# Tuning a nanobody against an ArpU family regulator

The target is an ArpU family phage packaging/lysis transcriptional regulator from Ligilactobacillus.

Target sequence: MNDKEKEIIKQVKRFFYKDYPKYKQLSVFADLSSVNFDGVKSSSNINHQEQRMVKAIEAKNIVEMVNTIIDNICDSRYKTILKKCYLQNVPKWQVENELMYSHSTFYKLQNEALLLFAELFNKIIEVTI

Starting nanobody, numbered sequentially along the chain: QVQLVESGGGSVQAGGSLRLSCAASGVKSPINLMGWFRQAPGKQREFVAAIVWFTDKTYYADSVKGRFTITRDNAKNTMYLQMDSLKPEDTAVYYCNASIIIRLSFLSSYWGQGTQVTVSS

The two are predicted to dock like this:
């Protein structure tokens, strides 16, 4: 595996670890998108509720895009690894045991799944370092 | 450089219709979503409608549901807001907003300069 592929895998792991959980949390508010809130404060610092609405919709779109990409992966091994390890946060050792993979087989398939995810995401948006 | 240009604003009597357009130029990356906001004098800016570019899913403020329709033309990077059954309460400056996906972990937001809509009794 070359240095470019290692960096791509690092970025995809970072996305799932740091960004995706935040998008998942924010996405809940897009479903609550009634926008005539009387509770919005009128001070100069209280222009955040419209920004939160847009951010919630953005987050929901990202979550749906990620789920669509993963659900349309044909290889069930890659799909299962991505869902369990990165969407459901099942510990890797537990996924290895549940799927009856050796550590070396699991590591290989995980890296291939992360690279495939990046490739499919790039068909929609660019993933760059 | 991304630029959003609104057009189609103007004055109309209550019950009338207007169609707003927002053209996005200089877009080098996929649009995540676009939306309309409005601000009446002395009031805070409020959400009106949004459309998700990936799915065409639409969102509307309760105050405009059934009267306003948001659509898009992907080939022109242009969003539209059809405003029917206009009320004096719809009088505001209408702003276009775009969220653009720069890369996997980075979205950027852009705003237009606004277009005035005035609805008289």

Every structure here, and every verdict on binding, comes from computation rather than measurement.

## Step 1: P30A, L104P, S105G

In the starting binder, our first parent, P30 touches target I125, L104 nestles against target V12, F15 and F121, and S105 hydrogen-bonds to target D19. Do these swaps improve predicted binding?

Result: No, it declines. The variant has no reliable pose. Proline may distort the binder's CDR3 loop, though the swaps aren't separated here.

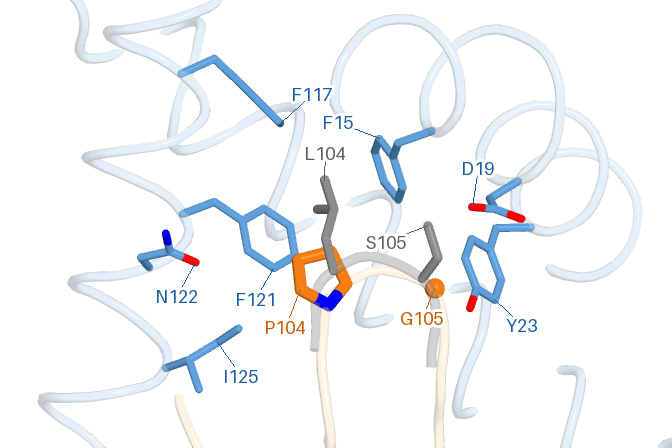
L104P and S105G near target F15, D19 and F121, with old side chains gray, new ones orange and target residues blue. Dashes in these pictures mark polar contacts in a single prediction; the discussion ignores those that don't recur across predictions.

## Step 2: L33T, L104K, L107F

Binder L33 touches target I57 and E58, L104 the hydrophobic patch around target F15, and L107 target E58 and I62. Would these swaps be a predicted upgrade?

Result: No, a downgrade. No dependable pose emerges. Burying lysine's charge in that patch is one plausible cost.

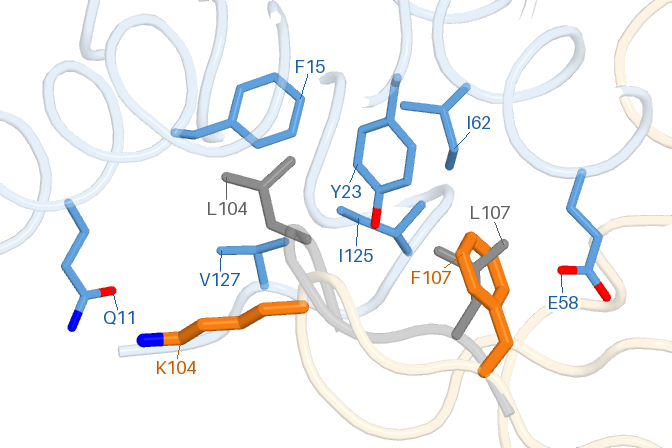
L104K and L107F near target F15, Y23 and I62.

## Step 3: Y59S, S105R

Binder Y59 rests on target I57, while S105 bonds to target D19. Is this pair positive, negative or null for predicted affinity?

Result: Negative, most likely. The binder's placement is uncertain, but lost aromatic packing or arginine's bulk could be responsible.

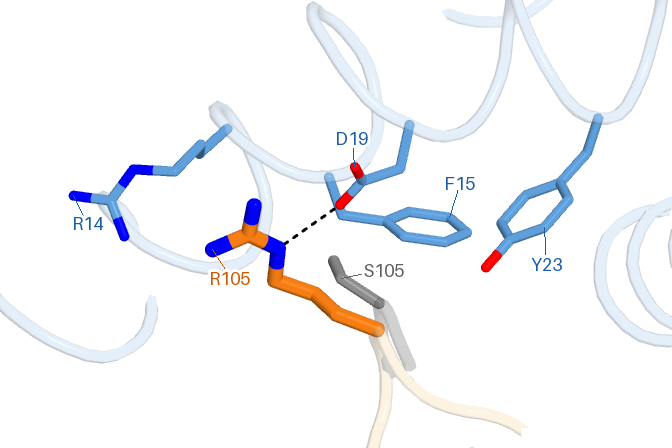
S105R near target R14, D19 and Y23.

## Step 4: S29F, L33V, V52S

Binder S29 has no steady partner, L33 touches target I57 and E58, and V52 touches target N61. What do these swaps do to the complex's modelled strength?

Result: They strengthen it, and this becomes the parent. Binder V33 keeps leucine's partners, F29 finds no steady contact, and S52 hydrogen-bonds to target N61. Binder F54 and I101 also gain target T68 and I62, respectively. A hydroxyl plausibly suits asparagine's amide, but no swap can claim sole credit.

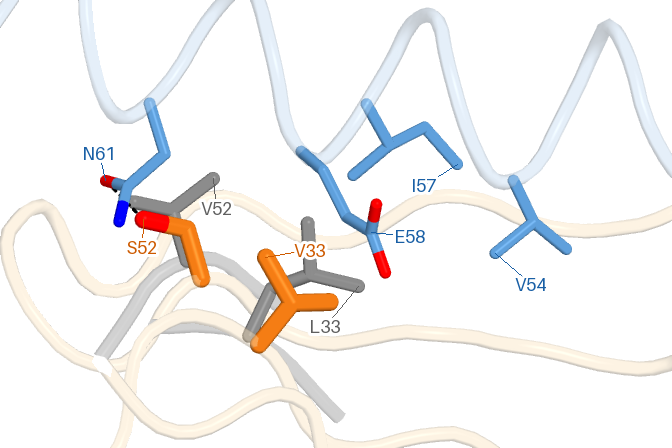
L33V and V52S near target I57, E58 and N61.

## Step 5: V33N, S105F, L107W

Binder V33 touches target I57 and E58, S105 bonds to target D19, and L107 lies against target Y23 and I62. Do these swaps tighten the predicted hold?

Result: No, it gets weaker. With no trustworthy pose, crowding by two aromatic rings and lost hydrophobic packing are only guesses.

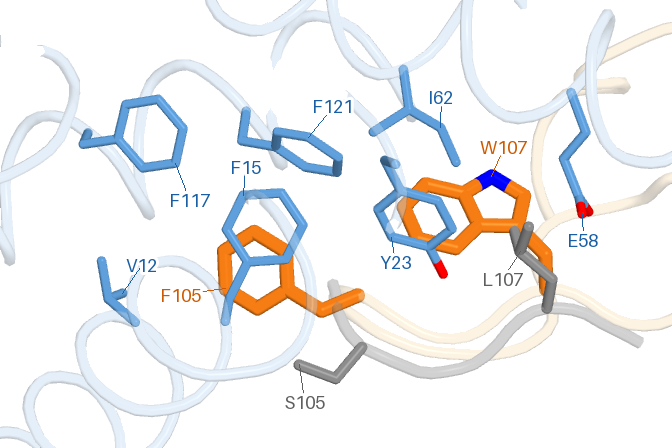
S105F and L107W near target F15, Y23 and I62.

## Step 6: P30Q, L104K

Binder P30 meets target I125, and L104 meets target V12, F15 and F121. Is this version predicted to bind better than the parent?

Result: No, predicted binding declines sharply. No convincing pose is found. Lysine probably suits the greasy patch poorly, though glutamine may contribute.

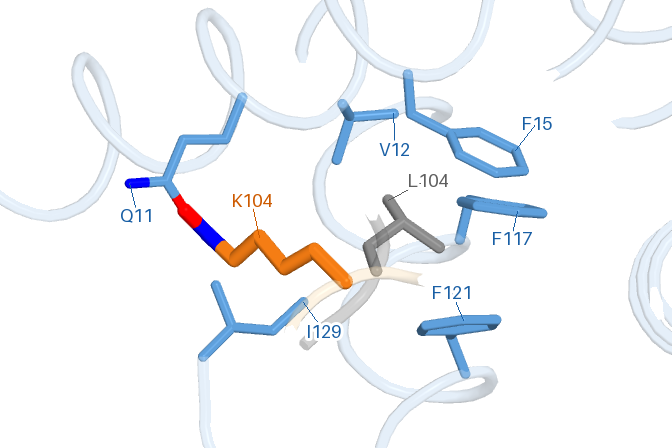
L104K near target V12, F15 and F121.

## Step 7: L104W, S105K

Binder L104 occupies that same patch, beside S105's bond to target D19. Would two larger side chains upgrade computed binding?

Result: No, a downgrade. Binder W104 keeps target V12 and F121 and hydrogen-bonds to Q11, but loses F15. Binder K105 trades target D19 for a backbone bond to target Y23. The new bonds may not repay lost packing, which includes binder L107's on target I62.

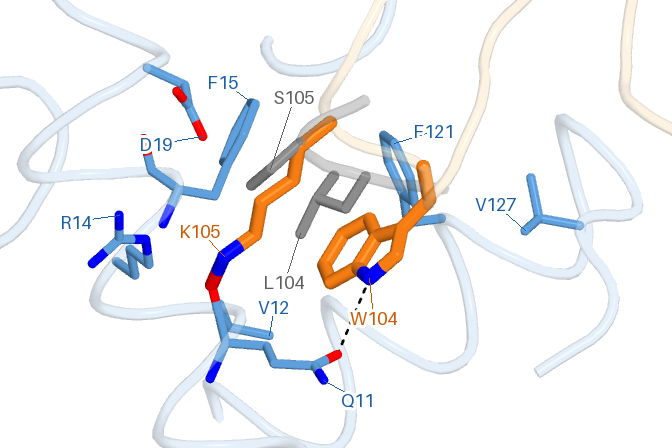
L104W and S105K near target Q11, F15 and D19.

## Step 8: F54I, Y59W, L104G

Binder F54 touches target M65, T68 and I124, Y59 touches target M53 and I57, and L104 covers the hydrophobic patch. How do these swaps rate for expected affinity?

Result: Negative, most likely. The pose is unresolved. Glycine has no side chain to cover the patch, making it one suspect.

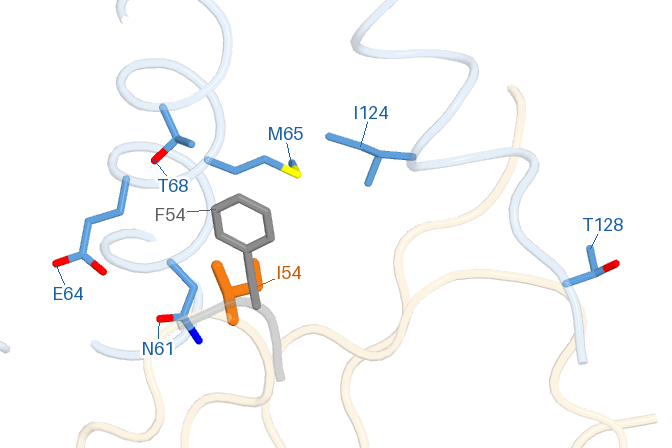
F54I near target M65, T68 and I124.

## Step 9: I101D, L107F

Binder I101 sits against target I62 and M65, and L107 against target Y23 and I62. What happens to the complex's predicted strength?

Result: It weakens. Binder F107 keeps leucine's partners, while D101 leaves target I62 and M65 for I125. A carboxylate on this nonpolar surface seems the likelier problem.

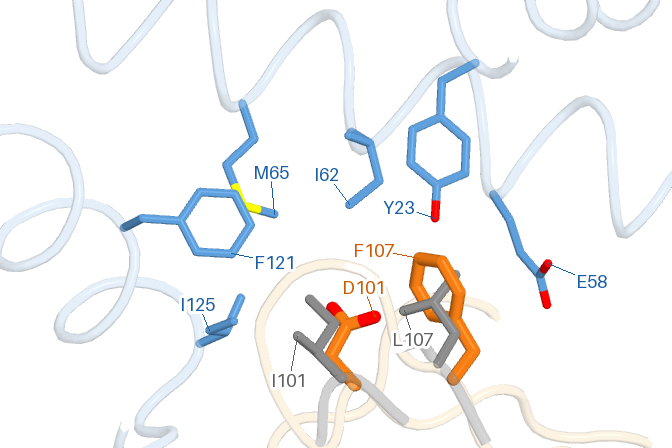
I101D and L107F near target Y23, I62 and M65.

## Step 10: S105M

Binder S105 hydrogen-bonds to target D19. Does methionine alone strengthen the modelled grip?

Result: No, it gets weaker. No reliable pose shows why, but a long side chain may not fit here.

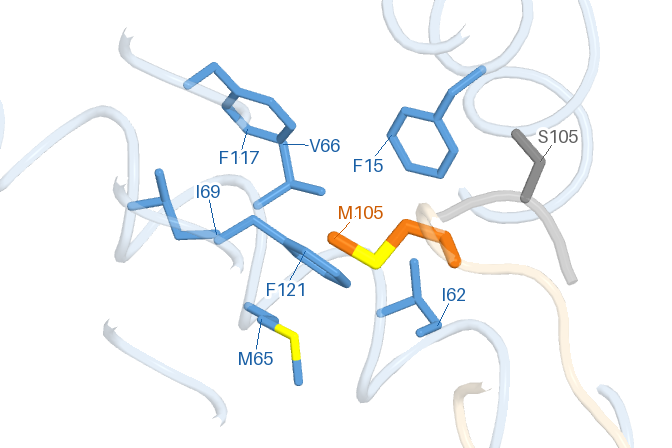
S105M, laid onto the parent's pose, near target F15, I62 and F117.

## Step 11: S105I

This time the binder serine facing target D19 becomes a branched, nonpolar isoleucine. Does predicted binding improve on the parent's?

Result: No, it declines. Placement is again uncertain. Either extra bulk or the missing hydroxyl could explain both single swaps.

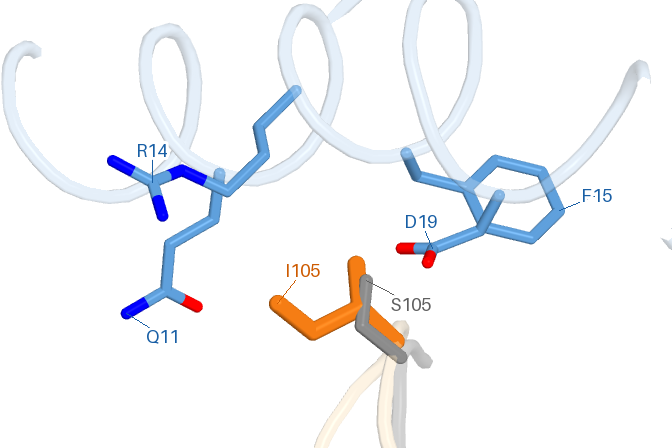
S105I near target R14, F15 and D19.

## Step 12: N97W, S99Y

Binder N97 only grazes target V54, while S99 hydrogen-bonds to target E58. Would two aromatics be a predicted upgrade?

Result: No, a downgrade. The binder finds no clear pose, perhaps because the rings crowd the target helix.

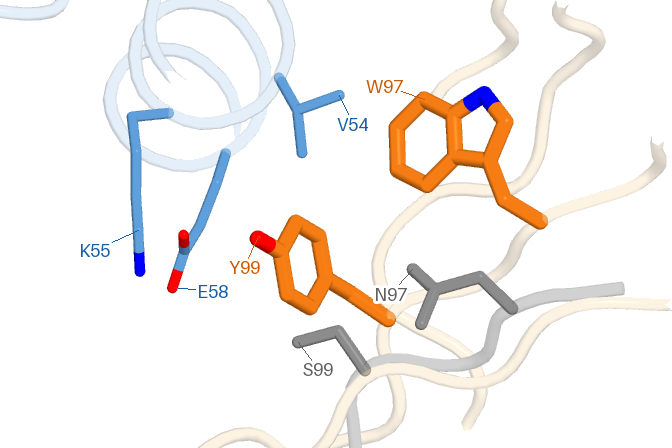
N97W and S99Y near target V54, K55 and E58.

## Step 13: S105G

Glycine removes the binder's serine side chain facing target D19 altogether. Is that positive, negative or null for predicted affinity?

Result: Positive, most likely, and this becomes the parent. Binder G105 makes a backbone hydrogen bond to target Y23, while binder L107 shifts from target Y23 and I62 to E58. The D19 bond is apparently dispensable. Since binder K105 also bonded to Y23 in a losing design, small size or backbone freedom is the likelier advantage.

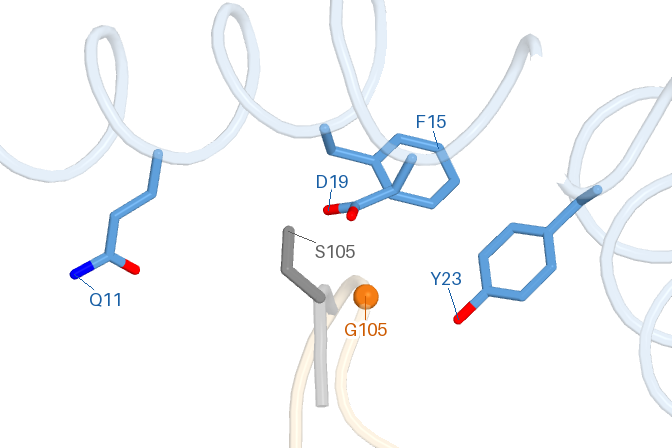
S105G near target F15, D19 and Y23.

## Step 14: F54R, S99G, I101V

Binder F54 touches target E64, M65 and T68, S99 bonds to target E58, and I101 touches target I62, M65 and F121. What do these swaps do to computed binding strength?

Result: They weaken it greatly. No credible pose remains. Adding charge, deleting a hydroxyl and trimming a hydrophobic side chain may disturb too much at once.

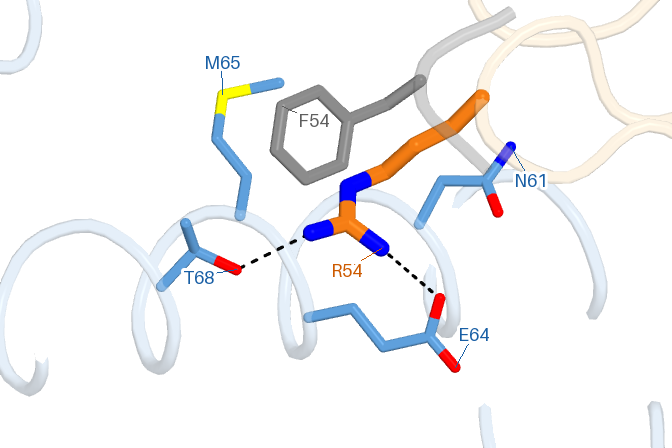
F54R near target E64, M65 and T68.

## Step 15: S52T, S99D, L104R

Binder S52 touches target N61, S99 bonds to target E58, and L104 contacts target V12, F15, F117 and F121. Do these swaps strengthen the predicted hold?

Result: No, it gets far weaker. The pose is uncertain, but aspartate could repel target E58, and arginine brings charge to the hydrophobic patch.

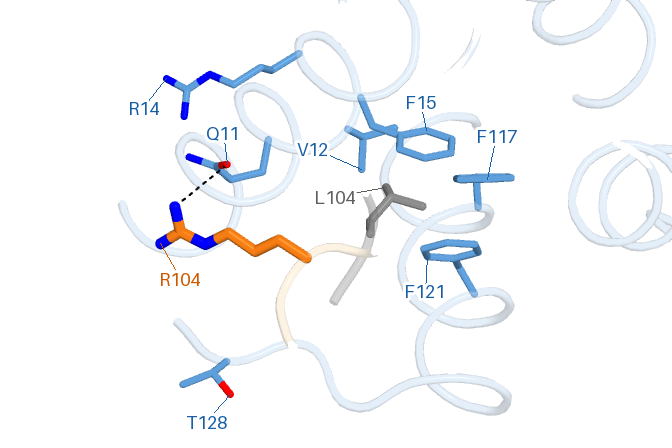
L104R near target V12, F15, F117 and F121.

## Step 16: P30A

Binder P30, in CDR1, leans on target I125 and I129. Does alanine improve predicted binding over the parent?

Result: Yes, it improves, and the swap stays. Binder A30 keeps target I125, which binder I101 now reaches too. Removing proline's ring frees a backbone NH and may let the loop settle. With P30A and S105G each helping later parents, L104P looks like step 1's culprit.

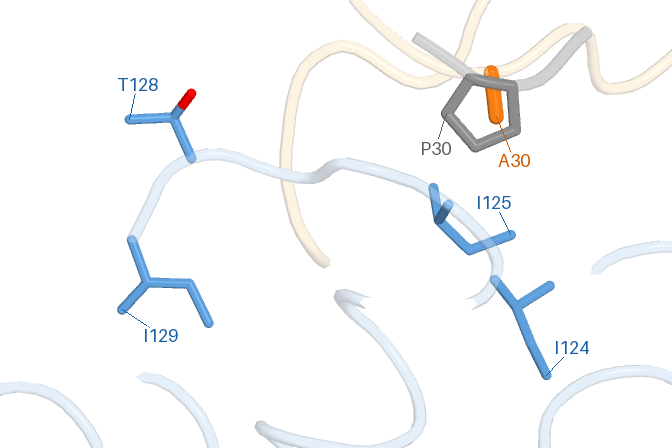
P30A near target I125 and I129.

## Step 17: F29H, F54M

Binder F29 only brushes target I125, E126 and T128. Binder F54 touches target E64, M65 and T68, with a backbone hydrogen bond to N61. Would replacing both upgrade predicted binding?

Result: Yes, an upgrade, and both swaps stay. Binder H29 remains peripheral, M54 lies against target N61 and M65, and framework F37 gains target E50 and Q51. Flexible methionine may fit the helix better, or histidine may better tolerate exposure; the contacts don't settle it.

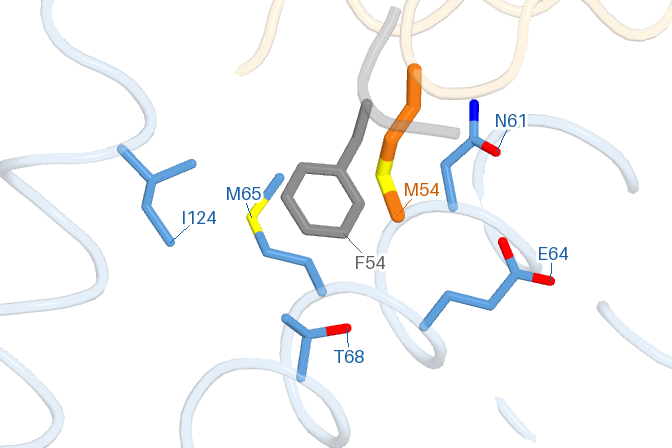
F54M near target N61, E64 and M65.

## What this target wants

The best design comes from step 17 and carries S29H, P30A, L33V, V52S, F54M and S105G. Its interface is confidently modelled, and its predicted binding is far better than the start's.

Final sequence: QVQLVESGGGSVQAGGSLRLSCAASGVKHAINVMGWFRQAPGKQREFVAAISWMTDKTYYADSVKGRFTITRDNAKNTMYLQMDSLKPEDTAVYYCNASIIIRLGFLSSYWGQGTQVTVSS

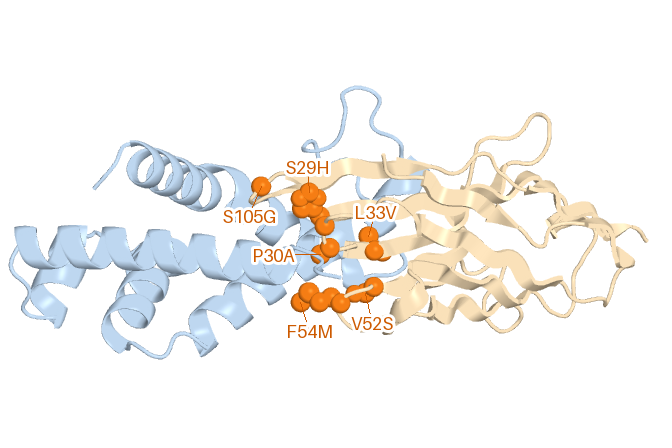
The final complex, with the target pale blue, the binder pale orange and side chains changed from the start as orange spheres.

The predictions favor a CDR3 with hydrophobic anchors: binder L104 on target V12, F15, F117 and F121, I101 on target I62, M65, F121 and I125, and L107 on target Y23, E58 and I62. Every design replacing one of these fares worse, though always with other swaps alongside.

Around them, the models favor small polar partners: binder S99 for target E58, and binder N32 and S52 for target N61. Binder V33, F37, F47, M54 and Y59 lay nonpolar or aromatic surface along the target's helical stretch from E50 to M65.

The cleanest evidence supports glycine at binder position 105 and alanine at 30, whose backbone ends up hydrogen-bonded to that of target I125. The predictions argue against bulk at binder position 105 and, less directly, against charge at 101 or 104 and replacing the serine at 99.